# Mutating an antibody Fv against a Rieske domain-containing protein

The target, a Rieske domain-containing protein from Betaproteobacteria: MSDLPPPQHWFDVPGAPAPGTLLGLRDTLVDGAACMHTVQTFKLLLLRSGPEVKAYVNRCAHFGVPLAEKQQHLIYTPHTSVSCNVHYAQYRWSDGLCTSGDCEGESLLPIPLEVDAQGHIRIAQDAPTP

The starting Fv, with each chain numbered sequentially: VH: EVKLHQSGAELVNPGASVKISCKAPGYTSSSIVIEWVKQRPGHGLEWIGEIDLYRGKTNYNEKFKDKATFTADTSSNTAYMQLSSLTSDDSAVYYCAKRPFDYWGQGTTVTVSS VL: DIELTQSPSSMYASLGERVTITCKASQDIQNRLNWFQQKPGKSPKTLIYHANILDDGVPSRFSGSGSGQDYSLIISSLEFEDMGIYYCLQHLRKPWTFGGGTKLELK

Predicted starting complex, target first:
């Protein structure tokens, strides 16, 4: 059990991977899809919009739980928003800002990415180390 | 398969109250929201409201705010809905469901006698 | 409250027929729409989340489409076990609201 304050950055989350960690291939992500992904014990979301990929820790700002239990429960509007299915809080696709629900003004924790010429998605090499 | 288990059928007098239980065994989630739904012939499905099982936060459909009261017992993973001042309009099947409506209870039939 | 209007309220269809059931919302609900099937004497069962995402174990003959205010549930080739009542539900804005239901009967 945890009485610790909520993490402020993705690298404060237990199990956060090192910079440079491979997360996947862009071409395996459907354009407009929000996908749940796990690296060992670290849960994240990969959101694809054309050539760009965004990543957030899969952690609702309201209660710190994953936004969904299963991929098919994940609520999202392509390119626009992703939602927590516990209280239906909406998070803006572009920056993770909660735009509706009890957590307005809070945000998903963004994970900085680099995508190479071959479409490899990695945590940015110059990101803070956990 | 995960199932919600509801209490059994109720035959009650007008003006009485009834308390329906909905048990969510085996869940390990730290946040479970139980939705309550009424079904009558000719009226389809109506959302009564919801309760966050772990945190006790409730939201009621305004239509039912004076009819239904939600409580929860986190130690037994059980949500309760009390229906008060029963009339024949309250005769229905009542369901609980876990958000996002992925699991439903078997239903509890309430019959208000004349 | 956001109103959902299902059409038709009831229908008959033959085995193998393509069936389309519609759900029209009184305002844009941003694909925050689920579809349920209720067989006689049973609880509702979720078929589709978020307008077009099938739940695990739901046969591939079921699909959902639509956006904005207009949504459809499609059964590409009707099977014997598909008889029942179908409901849509919006979860954009509380109170959550259901469509009036569509009773699907074989013949």
């Amino acid at each position: 059990m945890s009485d610790l304050p909520p993490p402020q950055h993705w690298f404060d989350v237990p199990g956060a991977p090192a910079p440079g960690t491979l997360l996947g291939l862009r071409d395996t992500l459907v354009d407009g899809a929000a996908c749940m992904h796990t690296v060992q014990t670290f849960k994240l979301l990969l959101l694809r919009s054309g050539p760009e990929v965004k990543a957030y820790v899969n952690r609702c700002a309201h209660f710190g739980v994953p936004l969904a239990e299963k991929q098919q429960h994940l609520i999202y509007t392509p390119h626009t928003s992703v939602s927590c299915n516990v209280h239906y809080a909406q998070y803006r696709w572009s920056d993770g800002l909660c735009t509706s629900g009890d957590c307005e003004g809070e945000s998903l924790l963004p994970i900085p990415l680099e995508v190479d010429a071959q479409g490899h998605i990695r945590i940015a090499q110059d990101a803070p180390t956990p | 398969e995960v199932k919600l288990h509801q209490s059994g059928a109720e035959l009650v007098n007008p003006g009485a109250s009834v308390k329906i239980s909905c048990k969510a065994p085996g869940y390990t989630s730290s946040s479970i929201v139980i939705e309550w739904v009424k079904q009558r012939p000719g009226h389809g499905l109506e959302w009564i409201g919801e309760i966050d099982l772990y945190r006790g936060k409730t939201n009621y459909n305004e239509k039912f705010k004076d009819k239904a009261t939600f409580t929860a017992d986190t130690s037994s993973n059980t949500a309760y809905m009390q229906l008060s001042s029963l009339t024949s309009d309250d005769s229905a099947v009542y369901y609980c469901a876990k958000r996002p409506f992925d699991y439903w209870g078997q239903g509890t039939t309430v019959t208000v006698s004349s | 409250d956001i109103e959902l209007t299902q059409s038709p309220s009831s229908m008959y269809a033959s085995l193998g027929e393509r069936v389309t059931i519609t759900c029209k919302a009184s305002q844009d609900i941003q694909n925050r729409l689920n579809w349920f099937q209720q067989k006689p004497g049973k609880s509702p069962k979720t078929l589709i989340y978020h307008a077009n995402i099938l739940d695990d174990g739901v046969p591939s003959r079921f699909s959902g489409s639509g956006s904005g205010q207009d949504y459809s549930l499609i059964i590409s080739s009707l099977e014997f076990e598909d008889m029942g009542i179908y409901y849509c539900l919006q979860h954009l804005r509380k109170p959550w609201t259901f469509g009036g239901g569509t009773k699907l009967e074989l013949k």

All structures and binding effects described here were inferred by computation, and none was measured.

## CDR-L2 and the neighboring framework

Computationally, the binder carrying light Y49D/I53L bound unfavorably compared with the starting design. The mutations replaced a framework aromatic ring with a short acid and changed the branching of a hydrophobic side chain in CDR-L2. Neither design had a reliable pose, so contacts could not explain the difference, and the starting sequence was kept.

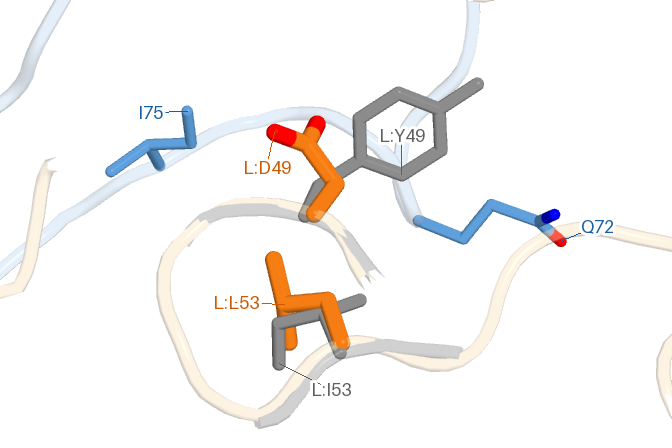
Light Y49D/I53L near target Q72 and I75, with the old binder laid onto the new pose and, as in every close-up, old side chains gray, new ones orange and target residues blue. Each close-up shows one of several predicted models, with close polar atoms joined by dashes; the description keeps to bonds found in a majority of the models.

Introduced into the starting binder, heavy R55Y and light I53P were a predicted improvement for binding. A well-defined pose emerged, with heavy Y55 in CDR-H2 lying against target F63 and light P53 against target Q72. Tyrosine offers an aromatic partner for phenylalanine, and proline may have stiffened CDR-L2, although their contributions could not be separated. This mutant became the best design so far.

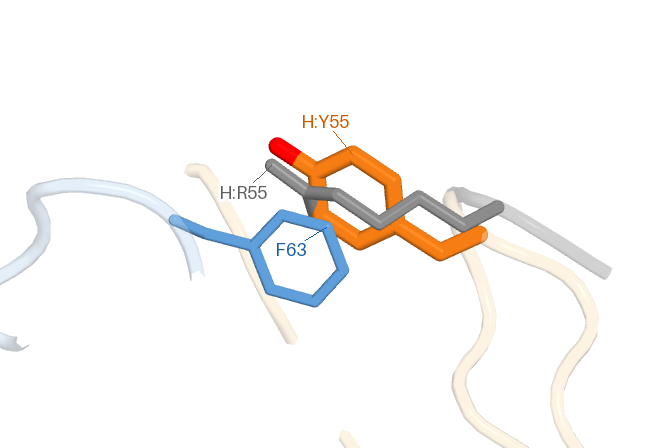
Heavy R55Y beside target F63.

The light L54Y mutant was expected to bind the target far less avidly than the best design so far. Light L54 had only grazed target Q72, yet with tyrosine there the binder no longer settled into a reliable pose. So faint a contact did not explain so large an effect. Leucine stayed.

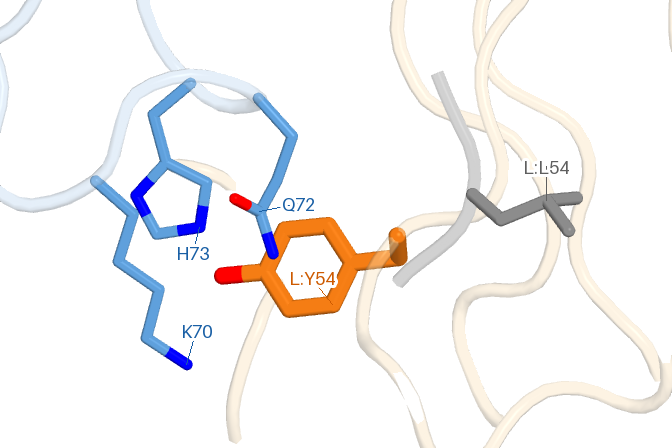
Light L54Y near target K70, Q72 and H73, with the mutant laid onto the earlier design's pose.

Following heavy S30N and light Y49G, the target was predicted to be bound much worse than by the best design so far, and the pose became uncertain. Heavy S30 in CDR-H1 had made no lasting contact, whereas light Y49 had rested against target Q72 and H73 and hydrogen-bonded to the latter. Glycine has no side chain to do either job, making it the likelier cause, though it was not tested alone. Both mutations were dropped.

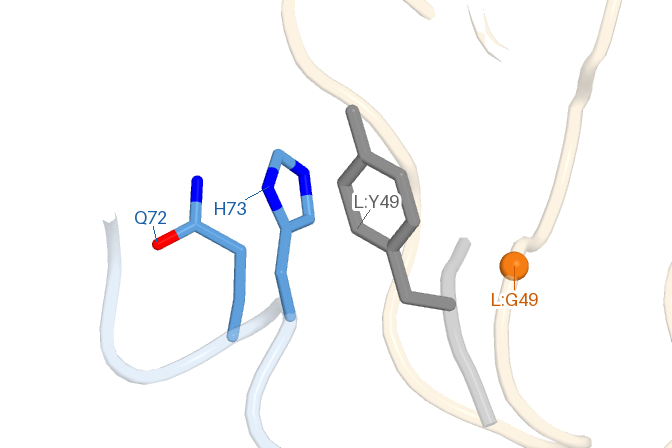
Light Y49G beside target Q72 and H73.

## CDR-L3 and CDR-H1

The computed affinity of the heavy S30P/light W96K mutant came out ahead of the best design so far. In CDR-L3, light W96 had packed against target Y88. Lysine kept that contact and added a hydrogen bond, a combination suited to its hydrocarbon stem and amino tip. Heavy P30 brushed target V65, where serine had made no steady contact. Either change could have contributed, and both were carried forward.

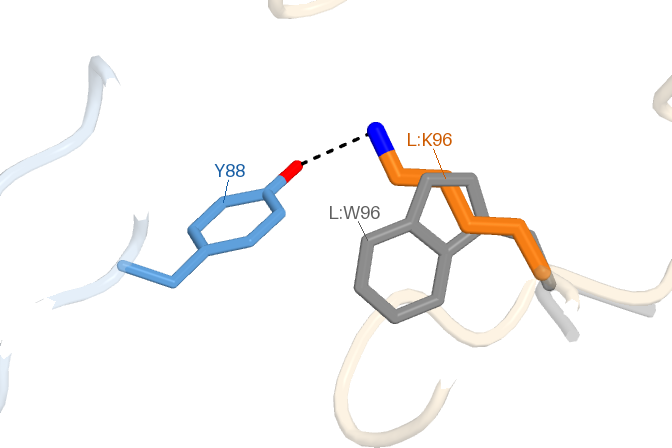
Light W96K beside target Y88.

In the model, the binder carrying light H91F bound favorably compared with the best design so far. Histidine at this CDR-L3 position had touched only target I75, while phenylalanine reached both I75 and Y88. A slightly larger, nonpolar ring plausibly fitted these aliphatic and aromatic neighbors better.

Light H50 in CDR-L2 also changed partners. It gave up its packing and backbone hydrogen bond with target H73, bonded instead to the backbone of target Q72 and L74, and packed against L74. The one mutation accounted for the gain, though some of it may have come through this rearrangement. Light F91 was retained.

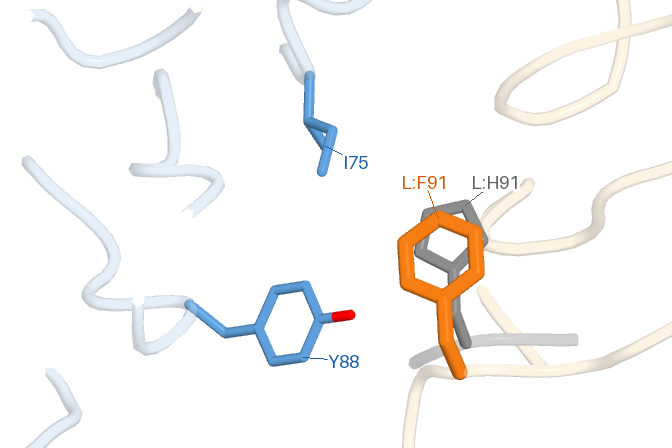
Light H91F with target I75 and Y88.

Heavy S31R was computed to be a roughly neutral change for binding. Serine in CDR-H1 had sat against target V65 and V86. The longer arginine kept V65 but exchanged V86 for target F63, apparently an even trade, and its charge found no partner among these nonpolar residues. The best design so far kept its serine.

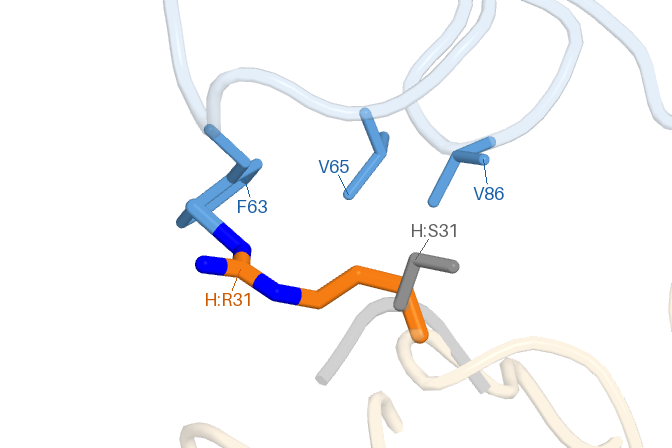
Heavy S31R among target F63, V65 and V86.

## CDR-H3 and the surrounding loops

The heavy P100F/light R32L mutant was expected to bind much less avidly than the best design so far. Heavy P100 in CDR-H3 had packed against target H73, and light R32 in CDR-L1 had lain along target I75 while hydrogen-bonding to target T77. Leucine cannot make that bond, and phenylalanine replaces a compact, rigid residue with a bulky one. Either might have caused the loss of a dependable pose, and neither was kept.

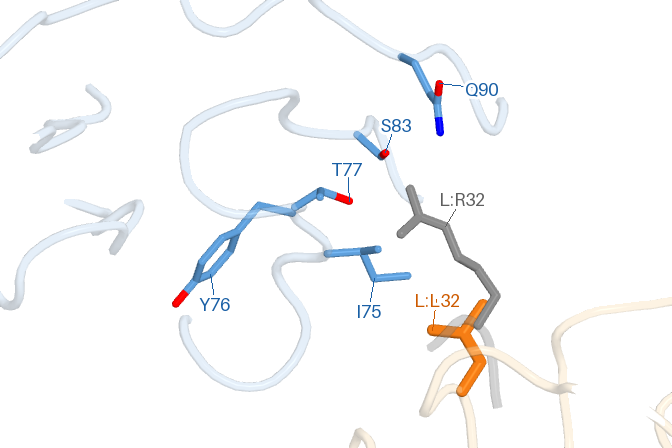
Light R32L near target I75, Y76, T77, S83 and Q90.

With heavy S31P/Y55F/D102L and light Y49D, the target was predicted to be bound far worse than by the best design so far. No reliable pose remained. Heavy S31 had touched target V65 and V86, heavy Y55 target F63, and heavy D102 in CDR-H3 target H73.

Heavy D102 had also sat close to the like-charged target E69, so leucine might have relieved some repulsion. However, aspartate at light 49 removed the ring that had packed against target Q72 and H73. With so many contacts altered together, no single cause could be assigned, and the whole set was discarded.

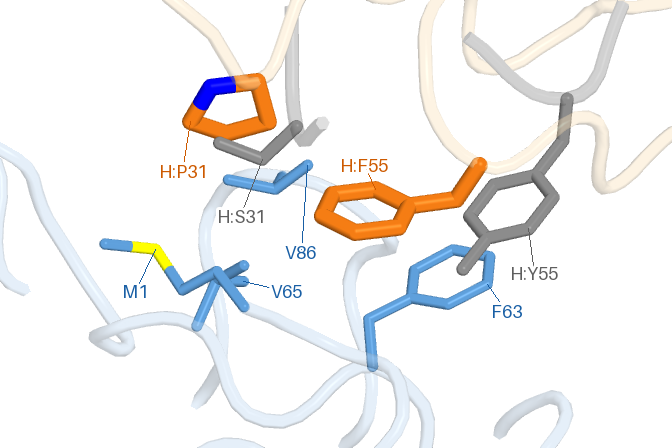
Heavy S31P/Y55F near target M1, F63, V65 and V86.

The modelled affinity of the heavy D52Y/R99Y mutant came out far behind the best design so far, again without a well-defined pose. Heavy D52 in CDR-H2 had packed against and hydrogen-bonded to target H87. Heavy R99 in CDR-H3 had packed against target V86 and Y88, bonding to the backbone of the first and the side chain of the second. Tyrosine has neither aspartate's compact carboxylate nor arginine's flexible reach and multiple donors, so the pair probably disrupted this polar network. Both original residues stayed.

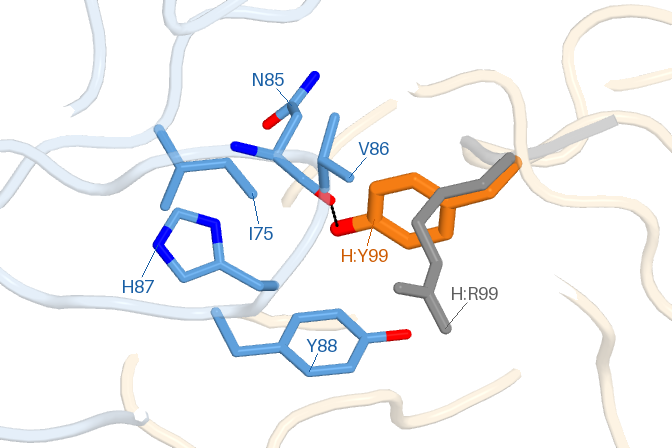
Heavy R99Y near target I75, N85, V86, H87 and Y88.

Computationally, the binder carrying heavy Y55K/P100T bound very unfavorably compared with the best design so far. Heavy K55 preserved the contact with target F63 and added a hydrogen bond to target H62, while heavy T100 touched target N85 instead of H73. Elsewhere, heavy R99 lost its hydrogen bond to target Y88, and light H50 stopped packing against target L74. One possible reading is that proline had held CDR-H3 in shape for its neighbor R99, but the lysine's share was unknown. The pair was not adopted.

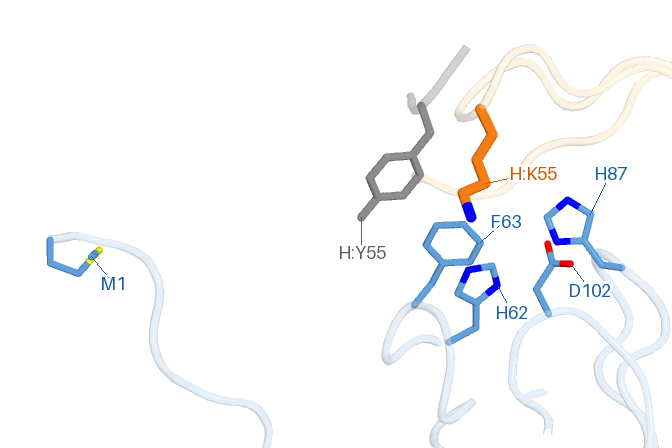
Heavy Y55K near target M1, H62, F63, H87 and D102.

## The light chain along target residues 70 to 77

Introduced on its own, light Y49W was a large predicted setback for binding. Tryptophan still packed against target Q72 and H73, but tyrosine's hydrogen bond to H73 disappeared, as did the packing of neighboring light H50 against target L74. Being aromatic was evidently not enough. The site seemed to prefer tyrosine's particular shape and hydroxyl group, and tyrosine stayed.

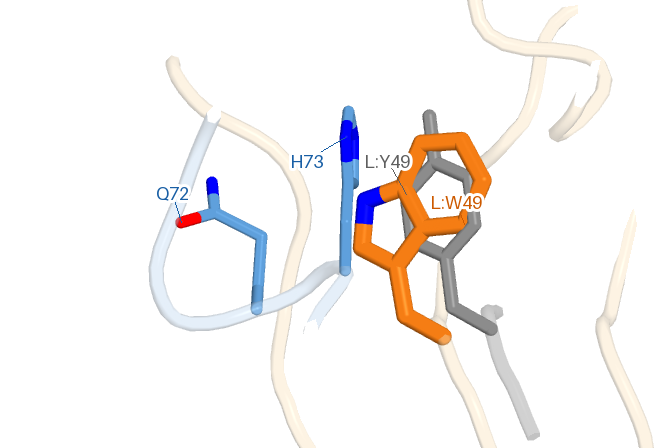
Light Y49W beside target Q72 and H73.

The heavy K98H/light R32Y mutant was expected to bind far less avidly than the best design so far, and it had no trustworthy pose. Heavy K98 in CDR-H3 had formed a salt bridge with target E69, which a shorter, mostly uncharged histidine would struggle to maintain. Tyrosine at light 32 put a rigid ring where arginine had combined packing on target I75 with a hydrogen bond to target T77. Either loss could have mattered, and both basic residues were retained.

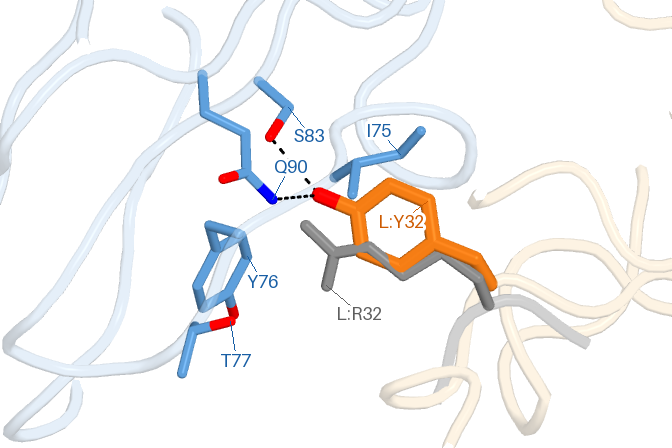
Light R32Y near target I75, Y76, T77, S83 and Q90.

Following light P53R/D56Y, both in CDR-L2, the target was predicted to be bound much worse than by the best design so far. Light R53 kept proline's contact with target Q72, added packing and a hydrogen bond with target Y76, and bonded to the backbone of target L74. Light Y56, however, only skimmed target Q72, where aspartate had made a hydrogen bond as well as a salt bridge to target K70.

Light Y49 also lost its bond to target H73, and light H50 its bonds to the backbone of target Q72 and L74. The arginine's new contacts apparently could not make up for this wider disruption, and the mutant was set aside.

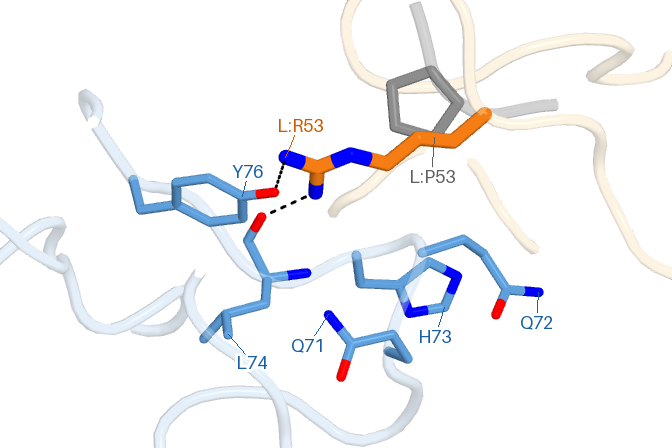
Light P53R near target Q71, Q72, H73, L74 and Y76.

## The rim of the interface

The computed affinity of the heavy I32L/light K94Y mutant came out ahead of the best design so far. Light K94 in CDR-L3 had made no steady contact, but tyrosine packed against target Y88, joining light F91 and K96 around that ring. Heavy 32 in CDR-H1 had no lasting target contact with either side chain. Meanwhile, heavy S29 gained a hydrogen bond to target E69, and heavy R99 gained one to the backbone of target N85. The added aromatic packing was an appealing explanation, though leucine could have helped indirectly. Both mutations were carried forward.

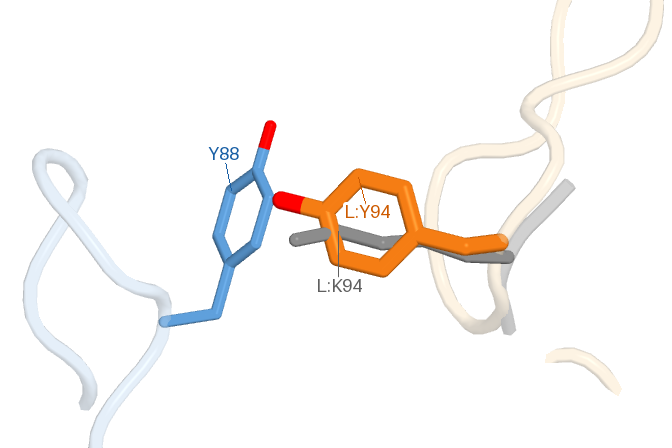
Light K94Y beside target Y88.

In the model, the binder carrying heavy D102E and light Y49H/H50Y/L54Y bound unfavorably compared with the best design so far. The longer heavy E102 reached a salt bridge with target K70, while still touching target H73 and remaining near the like charge of target E69. Light D56, in turn, lost its own bridge to K70. Heavy P30 and Y55 picked up contacts with target P66 and V65, respectively.

Light H49 kept only its packing against target H73. Light Y50 kept target I75 but lost histidine's packing on target L74 and its bonds to the backbone of target Q72 and L74. Light Y54 grazed Q72 much as leucine had, light P53 left that residue, and heavy R99 lost its bond to the backbone of target N85. The weakened light-chain contacts probably outweighed the gains, and none of the mutations was kept.

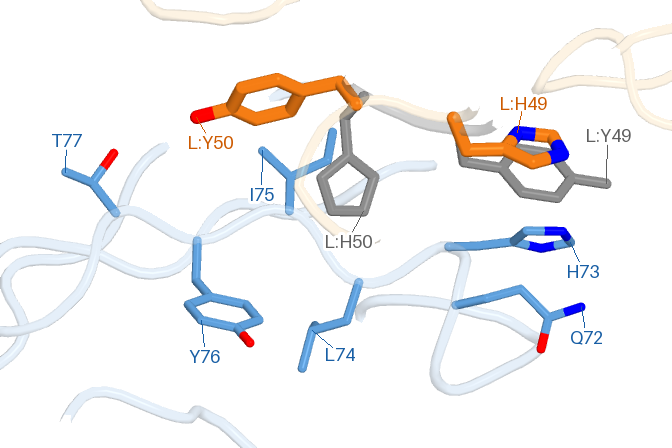
Light Y49H/H50Y along target Q72, H73, L74, I75, Y76 and T77.

Introduced together, heavy S29G/Y55R and light Q30N/N31K were a predicted improvement for binding. In CDR-L1, light N30 hydrogen-bonded to target T77, which the longer glutamine had not steadily reached, while light 31 made no lasting contact before or after. Heavy G29 gave up serine's bond to target E69. Heavy R55 restored the starting residue and packed against target F63 as tyrosine had, showing that this contact did not require a ring. The new bond to T77 may have helped, but no mutation was isolated. All four were kept.

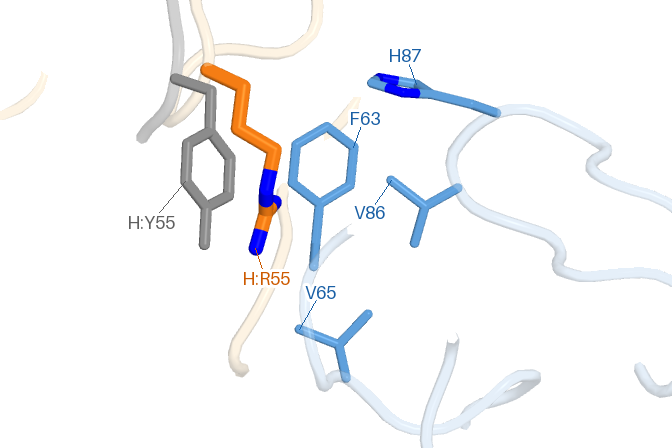
Heavy Y55R near target F63, V65, V86 and H87.

## What this target wants from a binder

That mutant was the best design overall, with a confidently modelled interface and predicted binding far better than the starting design's. It carried heavy S29G/S30P/I32L and light Q30N/N31K/I53P/H91F/K94Y/W96K.

Its sequence: VH: EVKLHQSGAELVNPGASVKISCKAPGYTGPSLVIEWVKQRPGHGLEWIGEIDLYRGKTNYNEKFKDKATFTADTSSNTAYMQLSSLTSDDSAVYYCAKRPFDYWGQGTTVTVSS VL: DIELTQSPSSMYASLGERVTITCKASQDINKRLNWFQQKPGKSPKTLIYHANPLDDGVPSRFSGSGSGQDYSLIISSLEFEDMGIYYCLQFLRYPKTFGGGTKLELK

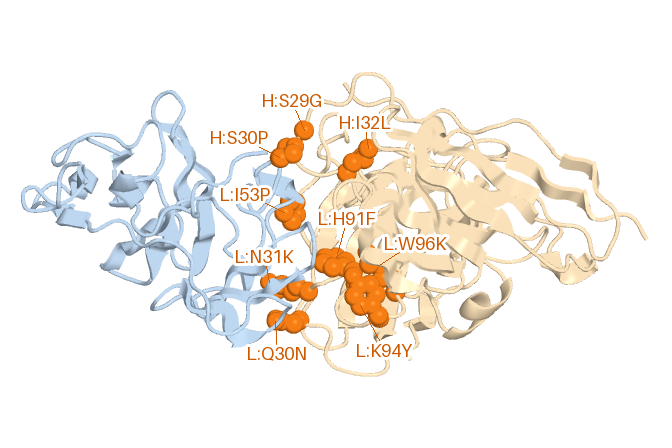
The whole final complex, with the target pale blue, the binder pale orange and side chains that differ from the start shown as orange spheres.

The predictions favored surrounding target Y88 with both packing and hydrogen bonds: aromatic rings at light 91 and 94, and long hydrogen-bond donors at light 96 and heavy 99. Heavy R99 also bonded to the backbone of target N85 and V86. Light H91F, whose ring spanned target I75 and Y88, was the only predicted gain traced to a single mutation.

Along target residues 72 to 77, they favored tyrosine at light 49, histidine at light 50, proline at light 53 and heavy 100, and hydrogen-bonding side chains at light 30 and 32. Complementary charges completed the interface, with heavy K98 facing target E69, light D56 facing target K70 and heavy K57 facing target D102, while heavy D52 bonded to target H87. The nonpolar patch of target F63, V65 and V86 appeared more tolerant, accepting tyrosine or arginine at heavy 55 and serine or arginine at heavy 31.

The predictions argued against replacing light Y49, even with tryptophan, and against tyrosine at light 54. They also disfavored mutants that traded charged, hydrogen-bonding residues at heavy 52, 98 and 99 or light 32 and 56 for rings or nonpolar side chains, although these changes were tested only in combinations. New contacts were most promising when the polar network around them stayed largely intact.